A phenylalanine on a short helical stretch of the target, flanked by a second phenylalanine and a histidine, is the landmark of this site. Nearby lie a tryptophan and loops rich in arginine and lysine. The target is a bacterial 2,3-diphosphoglycerate-dependent phosphoglycerate mutase, and its partner is a 77-residue minibinder.

Target sequence: MRHGRTDWNDQKRLQGQTDIPLNDTGREMAAEAGKRYADVPFDVCWCSPLVRAKETAELLLSGRDVPIHFDDRLKEVAFGEYEGIANSFQIPNCPVNEFFFHPEEYTTAVPGGENVNELLARTGSFYREVIVPLIEEGKNVLIVGHGAMNMSMICNVWELPTKDFWKTGIENCKLIRLL

Starting binder sequence: MITAAEAKDDLKDIIEDIQNGKFQPELDSEMADEMLEYFKENNPAAYRILAQVKEIDIYDEKAWLRIIADVVHEILA

A model of the two together, with the target as the first chain:
């Protein structure tokens, strides 16, 4: 599940690993998702440690006996020096836009950022080391994270080629079943 | 109806054409009609943003870029 909305979502700003909190709309979305998915069985939640994802998980699971664990491998893709720029898709030749338009060609990170292969590697490591054992135990696992991180998880689970990285869309606070 | 992948490719093509000095408003209007049909059923938030192209002068390049960039941001970022 992708976190609820932030002010930087509304302002069309790249967030990456900048620790932007939910706004009031985002908290309402997370609480409403908690009602919508109240009957979905979850044994455990693994969550990004970024505050927008953490708060989403806490609101979503409020009143439920579901332990929440955190792992740095579930953080959003780092955009480095480009974090906080507004309207990147209107900026000609903005280097981070290559990740969105040609993910298979996004093999050089911007300063302080990550490329697509680095993101796929850390979410792949998490999937194999944490998720696969839990699935083999018959556990229902909830993952709460971010747009690009969740797409990279899908690529690892479904074994999609990198060119297909963005072929599935993710809405805020929408549950997607991987397995 | 077009697919999710075709809709994303159309959005990318419109932005790249504008940024490369190859704005094609009549073609983009036809692509937008197909995308609106897709988003109406599959992403109401993106639909509401994209529908703004029906209210502008189709030759207004800056308005097209802003609207299409906002759709991409809604579905990808």
């Amino acid at each position: 599940m992708r976190h609820g909305r932030t002010d930087w979502n509304d302002q069309k700003r790249l967030q990456g690993q900048t620790d932007i909190p939910l706004n009031d709309t985002g908290r309402e979305m997370a609480a409403e998702a908690g009602k919508r998915y109240a009957d979905v069985p979850f044994d455990v939640c693994w969550c990004s440690p970024l505050v927008r994802a953490k708060e989403t998980a806490e609101l979503l699971l409020s009143g439920r006996d579901v332990p929440i664990h955190f792992d740095d491998r579930l953080k959003e893709v780092a955009f480095g020096e480009y974090e906080g720029i507004a309207n990147s898709f209107q900026i000609p030749n903005c280097p981070v836009n290559e990740f969105f338009f040609h993910p298979e060609e996004y093999t050089t990170a911007v300063p302080g950022g990550e490329n697509v292969n680095e993101l796929l590697a850390r979410t792949g490591s998490f999937y194999r080391e944490v998720i696969v054992p839990l699935i083999e135990e018959g556990k229902n696992v909830l993952i709460v994270g971010h747009g690009a991180m969740n797409m990279s998880m899908i690529c690892n689970v479904w074994e999609l080629p990198t060119k297909d990285f963005w072929k599935t869309g993710i809405e805020n606070c929408k549950l997607i079943r991987l397995l | 109806m077009i697919t999710a992948a075709e809709a994303k490719d159309d959005l990318k093509d419109i932005i790249e054409d504008i940024q490369n000095g190859k704005f094609q408003p009549e073609l983009d209007s036809e692509m937008a009609d197909e995308m609106l049909e897709y988003f109406k059923e599959n992403n109401p938030a993106a639909y509401r943003i994209l529908a703004q192209v029906k209210e502008i002068d189709i030759y207004d390049e800056k308005a097209w870029l802003r609207i299409i960039a906002d759709v991409v941001h809604e579905i990808l970022a």

Every structure and every effect described here comes from computational prediction, not from measurement.

The binder presents two helices. Helix 1 runs from the target's Trp166 and Lys167, past that landmark, Phe101, to Phe89. Helix 4 lies against the target's Gln90, Phe89 and Phe100, and its end reaches toward Arg2 and Arg5. Each design makes a single binder substitution in the working design, meaning the best one so far.

## Design 1: p.Lys12Arg

The binder's Lys12, on helix 1, rests against the target's Phe101. With p.Lys12Arg, the binder ends up binding better in the prediction, and the substitution is carried forward. Arg12 meets the same ring, which the binder's Val72 now touches too. A flat guanidinium group may suit an aromatic face better than lysine's amine does.

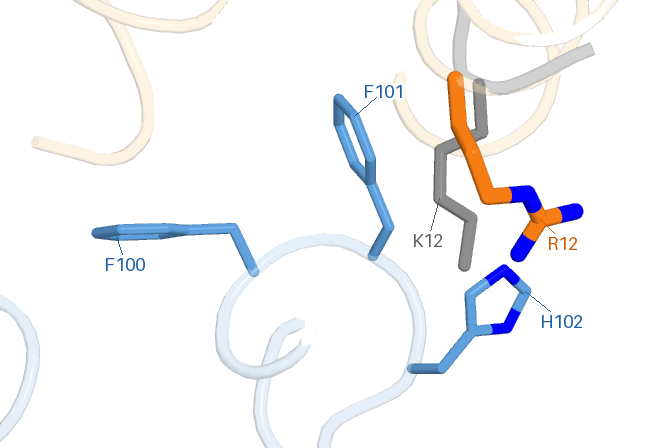
The p.Lys12Arg site, with the old side chain in gray, the new one in orange, and target residues Phe100, Phe101 and His102 in blue. The close-ups each come from a single predicted structure, whose polar contacts are dashed; the discussion ignores those that don't recur across predictions.

## Design 2: p.Ala77Ser

Ala77, the binder's last residue, touches the target's Phe100 and makes a backbone hydrogen bond to Arg2. Put simply, p.Ala77Ser is predicted to make the binder stick less tightly. Serine adds a backbone bond to the target's Asn9 but leaves Phe100. Elsewhere, binder Ala5 meets target Lys167, while binder Val72 loses Phe101. The lost nonpolar packing probably outweighs the gains.

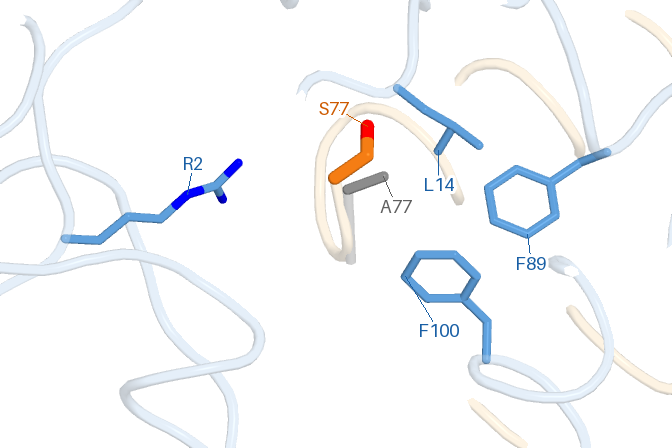
The p.Ala77Ser site among target residues Arg2, Leu14, Phe89 and Phe100.

## Design 3: p.Glu74Leu

Glu74, on binder helix 4, forms a salt bridge with the target's Arg5. The modelled interaction of the p.Glu74Leu variant loses a great deal of strength against the working design. No reliable pose emerges, so the new contacts are unknown, but leucine has no charge to offer the arginine, which is the likely cost.

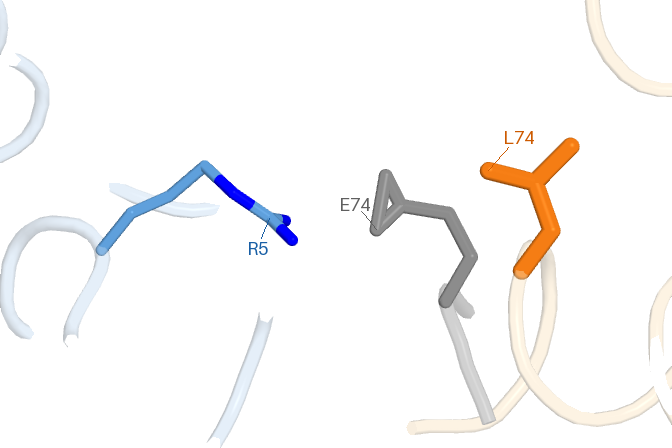
The p.Glu74Leu site opposite the target's Arg5.

## Design 4: p.Ile15Leu

The binder's Ile15 leans on the target's Phe101. The calculation estimates that p.Ile15Leu, which only moves a branch point, diminishes binding. Leucine still touches Phe101, so the contacts do not explain the drop, though isoleucine's shape may fit the ring more closely.

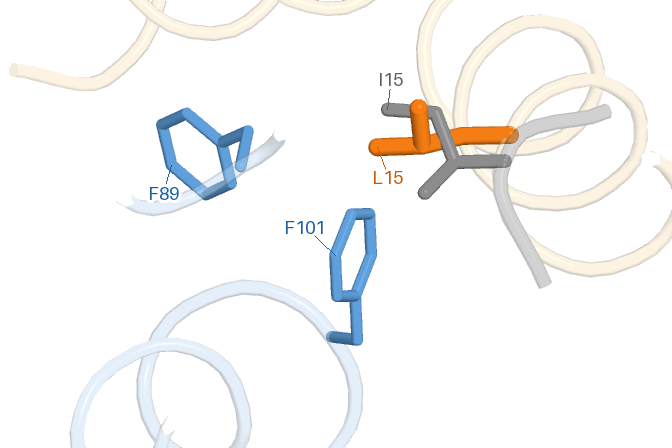
The p.Ile15Leu site with target residues Phe89 and Phe101.

## Design 5: p.Glu16Met

Next along helix 1, Glu16 hydrogen-bonds to the target's His102. Following p.Glu16Met, the binder is expected to hold the target less tightly. Methionine gives up that bond and only grazes the target's Phe101, apparently too little packing to replace a polar partner for the histidine.

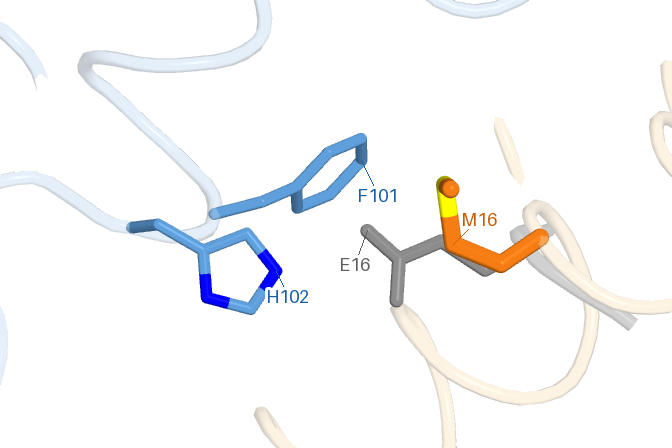
The p.Glu16Met site beside target residues Phe101 and His102.

## Design 6: p.His73Asp

The binder's His73 nestles against the target's Lys12, Arg13 and Phe89. If it undergoes p.His73Asp, the complex is predicted to form far less readily. Aspartate keeps Lys12 and Phe89 but loses Arg13. The binder's Ala69 and Leu76 pick up contacts, while its Val72 and Ala77 part from target Phe101 and Phe100, respectively. An acid looks attractive beside basic residues, but the ring's bulk seems to matter more.

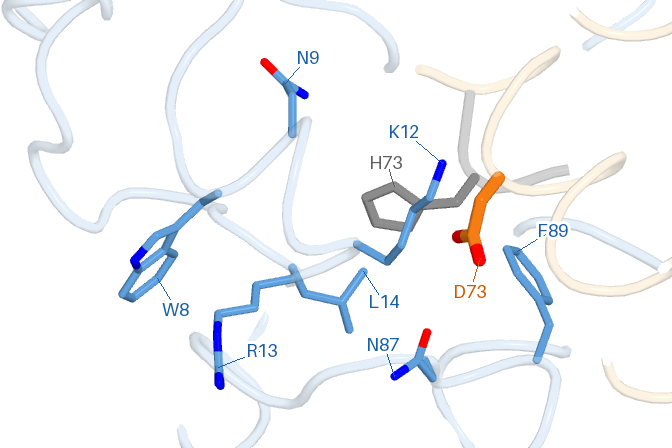
The p.His73Asp site, with target residues including Lys12, Arg13 and Phe89.

## Design 7: p.Ala77Arg

Here p.Ala77Arg puts a long cation where the binder's alanine meets the target's Phe100 and Arg2. Predicted binding ends up far worse, and the binder cannot be placed with confidence. Crowding and repulsion from the target's arginines are both plausible causes.

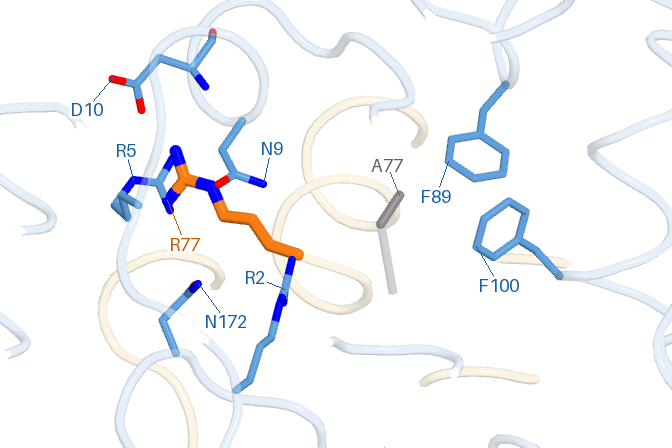
The p.Ala77Arg variant laid onto the working design's pose, near target residues including Arg2, Arg5, Phe89 and Phe100.

## Design 8: p.Leu76Phe

The binder's Leu76 sits against the target's Phe100 and Trp166. In the model, p.Leu76Phe leaves the binder sticking about as tightly as before, so leucine stays. Phenylalanine touches the same rings. Binder Lys8 gains packing with Trp166 while binder Ala77 loses Phe100, and these shifts may cancel.

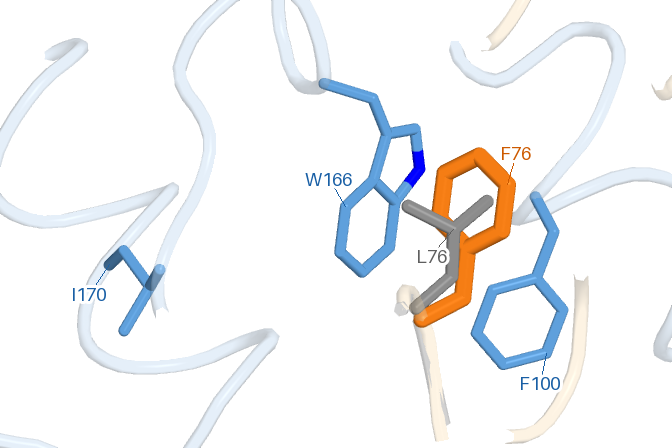
The p.Leu76Phe site with target residues Phe100, Trp166 and Ile170.

## Design 9: p.Ala77Trp

With p.Ala77Trp, the binder's methyl group beside target Phe100 becomes an indole. The computed interaction is far weaker than the working design's. Yet tryptophan reaches the target's Leu14, Phe79 and Phe89, with backbone bonds to Arg2, Asn9 and Gln15, and further contacts appear elsewhere. It does leave Phe100, and binder Val72 shifts from Phe101 to Phe100, but that hardly explains so large a drop. Accommodating the ring may unsettle the helix end.

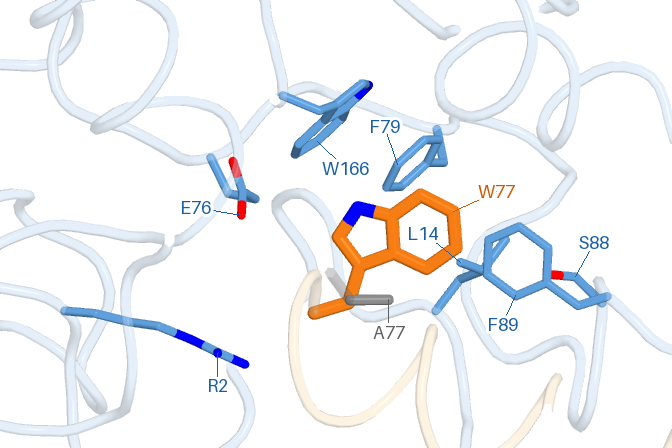
The p.Ala77Trp site among target residues including Arg2, Leu14, Phe79 and Phe89.

## Design 10: p.Leu76Pro

The substitution p.Leu76Pro replaces the helix 4 leucine that contacts the target's Phe100 and Trp166. The model estimates that it sharply diminishes binding, and offers no trustworthy pose. Proline lacks both leucine's reach and the amide hydrogen a helix uses, so packing and backbone shape could suffer together.

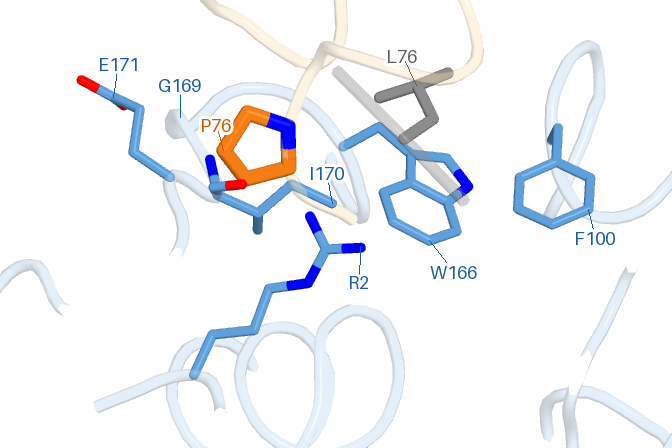
The p.Leu76Pro variant superposed on the working design's pose, with target residues including Phe100, Trp166 and Ile170.

## Design 11: p.Asp70Tyr

The binder's Asp70 lies against the target's Lys12. After p.Asp70Tyr, the binder is predicted to bind far less tightly, and its position on the target is uncertain. A small acid presumably suits the lysine's surroundings, even without a salt bridge, better than a bulky neutral ring.

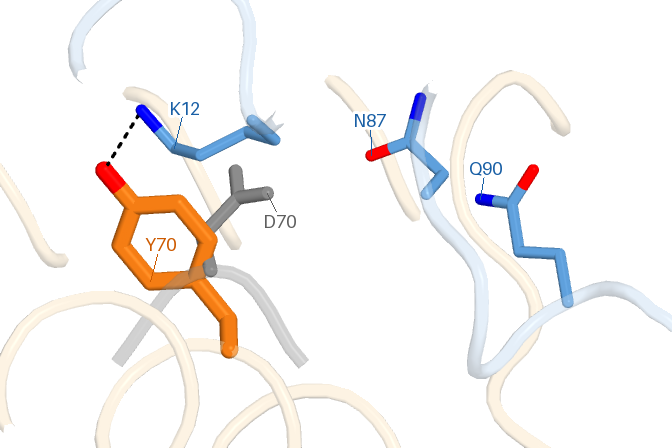
The p.Asp70Tyr site with target residues Lys12, Asn87 and Gln90.

## Design 12: p.Gln19Lys

Gln19, on binder helix 1, hydrogen-bonds to the backbone of the target's Phe89. With p.Gln19Lys, the complex is expected to form much less readily. There is no dependable structure to inspect, but a backbone partner demands precise geometry, which the longer, charged lysine may fail to match.

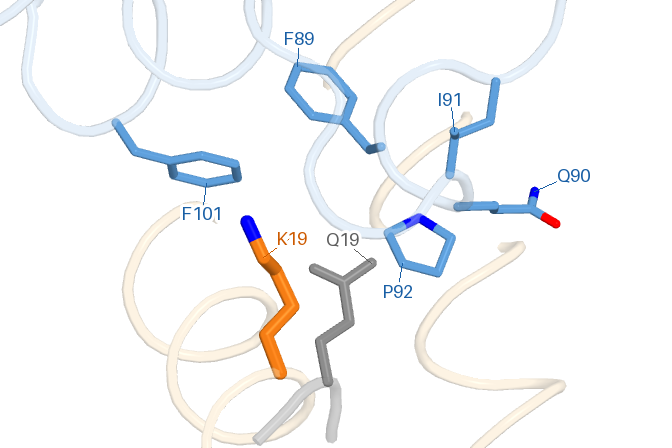
The p.Gln19Lys site beside the target's Phe89 to Pro92 stretch and Phe101.

## Design 13: p.Glu74Tyr

In p.Glu74Tyr, a phenol replaces the binder's acid paired with target Arg5. The binder ends up far worse in predicted binding, with no well-defined pose. Tyrosine can in principle stack on arginine, but taken with the leucine result, this suggests that the negative charge is what counts.

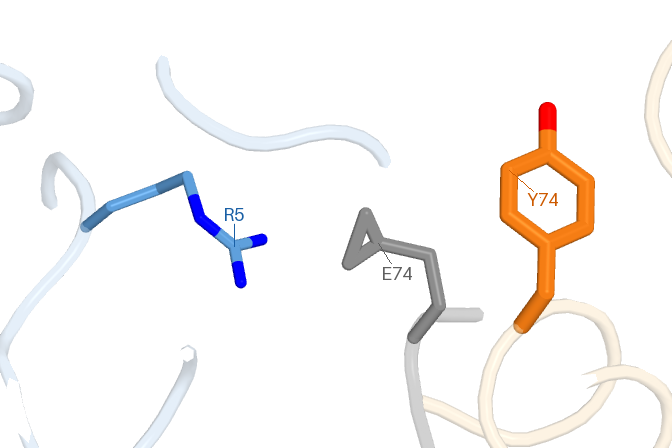
The p.Glu74Tyr site facing the target's Arg5.

## Design 14: p.Lys8Tyr

The binder's Lys8 hydrogen-bonds to the target backbone at Trp166 and Thr168. The prediction is that p.Lys8Tyr makes the binder stick far more tightly, and it joins Arg12 in the working design. Tyrosine lies against the target's Trp166 and Lys167 and bonds to the backbone of Phe100 and Phe101. Lys167 also gains packing from binder Ala5 and a salt bridge from binder Asp9. A rigid ring tipped with a hydroxyl seems well suited to spanning these two target segments.

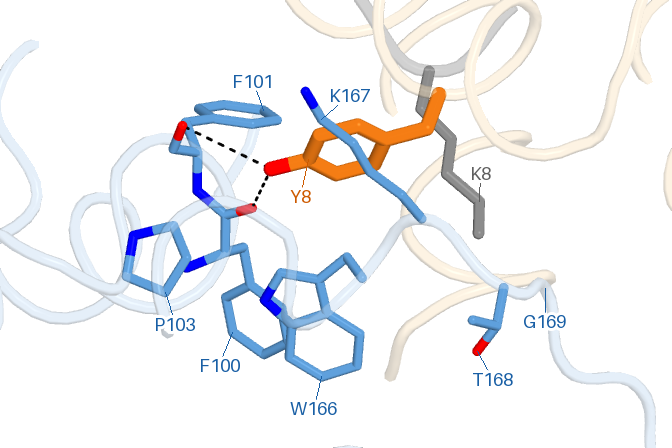
The p.Lys8Tyr site with target residues including Phe100, Phe101, Trp166 and Lys167.

## Design 15: p.Ala4Phe

A turn earlier on helix 1, Ala4 only brushes the target's Lys167, Thr168 and Gly169. The modelled interaction of the p.Ala4Phe variant gains strength, and this becomes the working design. The ring packs against that whole stretch, probably covering surface that alanine leaves open. That appears to outweigh the loss of binder Tyr8's bond to the target's Phe101 backbone.

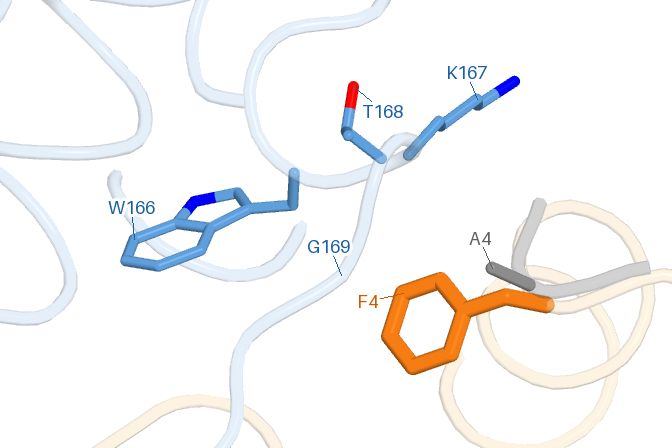
The p.Ala4Phe site alongside target residues Trp166 to Gly169.

## Design 16: p.Arg12Ile

The binder's Arg12 lies on the target's Phe101. By the model's estimate, p.Arg12Ile reduces binding. Isoleucine still meets Phe101, and binder Glu16 and Leu76 gain contacts, but binder Ala69, Val72 and His73 lose target Phe89, Phe101 and Arg13, respectively. Since lysine also trails arginine, neither charge nor hydrophobicity alone seems enough, and the guanidinium may help seat both helices.

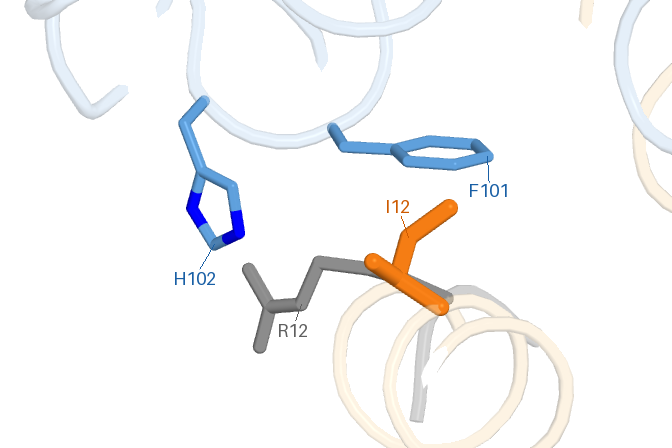
The p.Arg12Ile site with target residues Phe101 and His102.

## Design 17: p.Phe4Ser

The binder's Phe4 covers the target's Lys167 to Gly169. Following p.Phe4Ser, the binder is expected to bind less tightly, so phenylalanine stays. Serine makes a hydrogen bond to the Lys167 backbone but gives up the packing. Alanine also trails phenylalanine, which points to surface coverage as the useful property here.

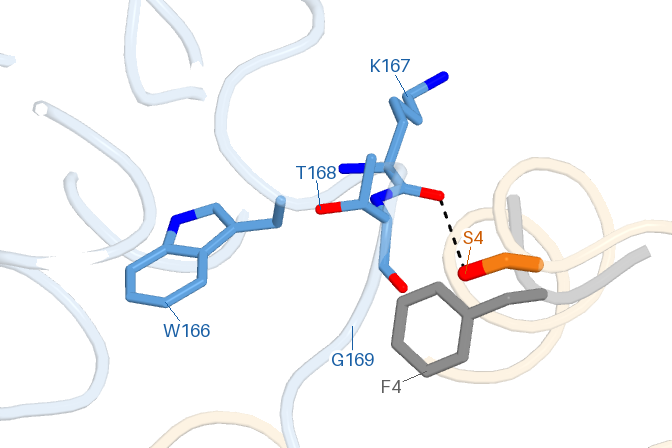
The p.Phe4Ser site next to target residues Trp166 to Gly169.

## The overall best design

The best of the series carries p.Ala4Phe, p.Lys8Tyr and p.Lys12Arg, on successive turns of helix 1. It is predicted to bind far better than the starting binder, and its interface is modelled with confidence.

Final binder sequence: MITFAEAYDDLRDIIEDIQNGKFQPELDSEMADEMLEYFKENNPAAYRILAQVKEIDIYDEKAWLRIIADVVHEILA

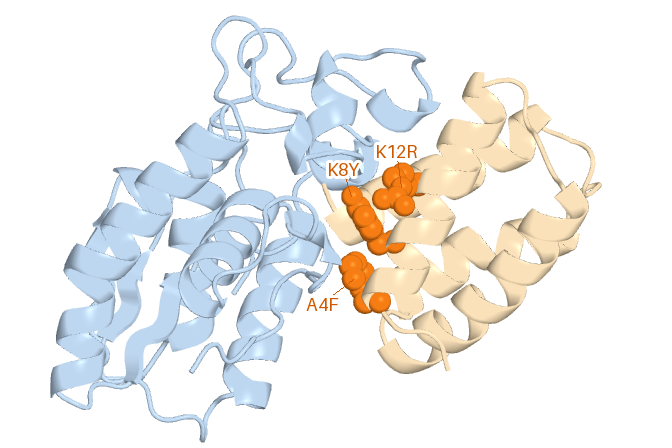
The whole final complex, with the target in pale blue, the binder in pale orange, and side chains that differ from the start as orange spheres.

## What this target wants from a binder

On binder helix 1, the predictions favor broad, flat side chains: phenylalanine at position 4 over the target's Lys167 to Gly169, tyrosine at 8 between target Trp166 and the Phe100 backbone, and arginine at 12 on target Phe101. They also favor keeping the binder's Ile15 against that ring, and its Glu16 and Gln19 as hydrogen-bond partners for the target's His102 and Phe89 backbone.

On helix 4 and the terminus, they favor acids at 70 and 74 facing the target's Lys12 and Arg5, histidine at 73, leucine or phenylalanine at 76, and a small nonpolar alanine at 77. No substitution tried in this region improves predicted binding.

The changes to avoid, by these predictions, are trading the binder's polar partners for hydrophobic side chains, or placing lysine at 19, aspartate at 73, proline at 76 or a bulky residue at 77. Extra contacts alone are a poor guide: added rings help predicted binding near the start of helix 1, while one at the binder's far end touches more of the target and fares much worse.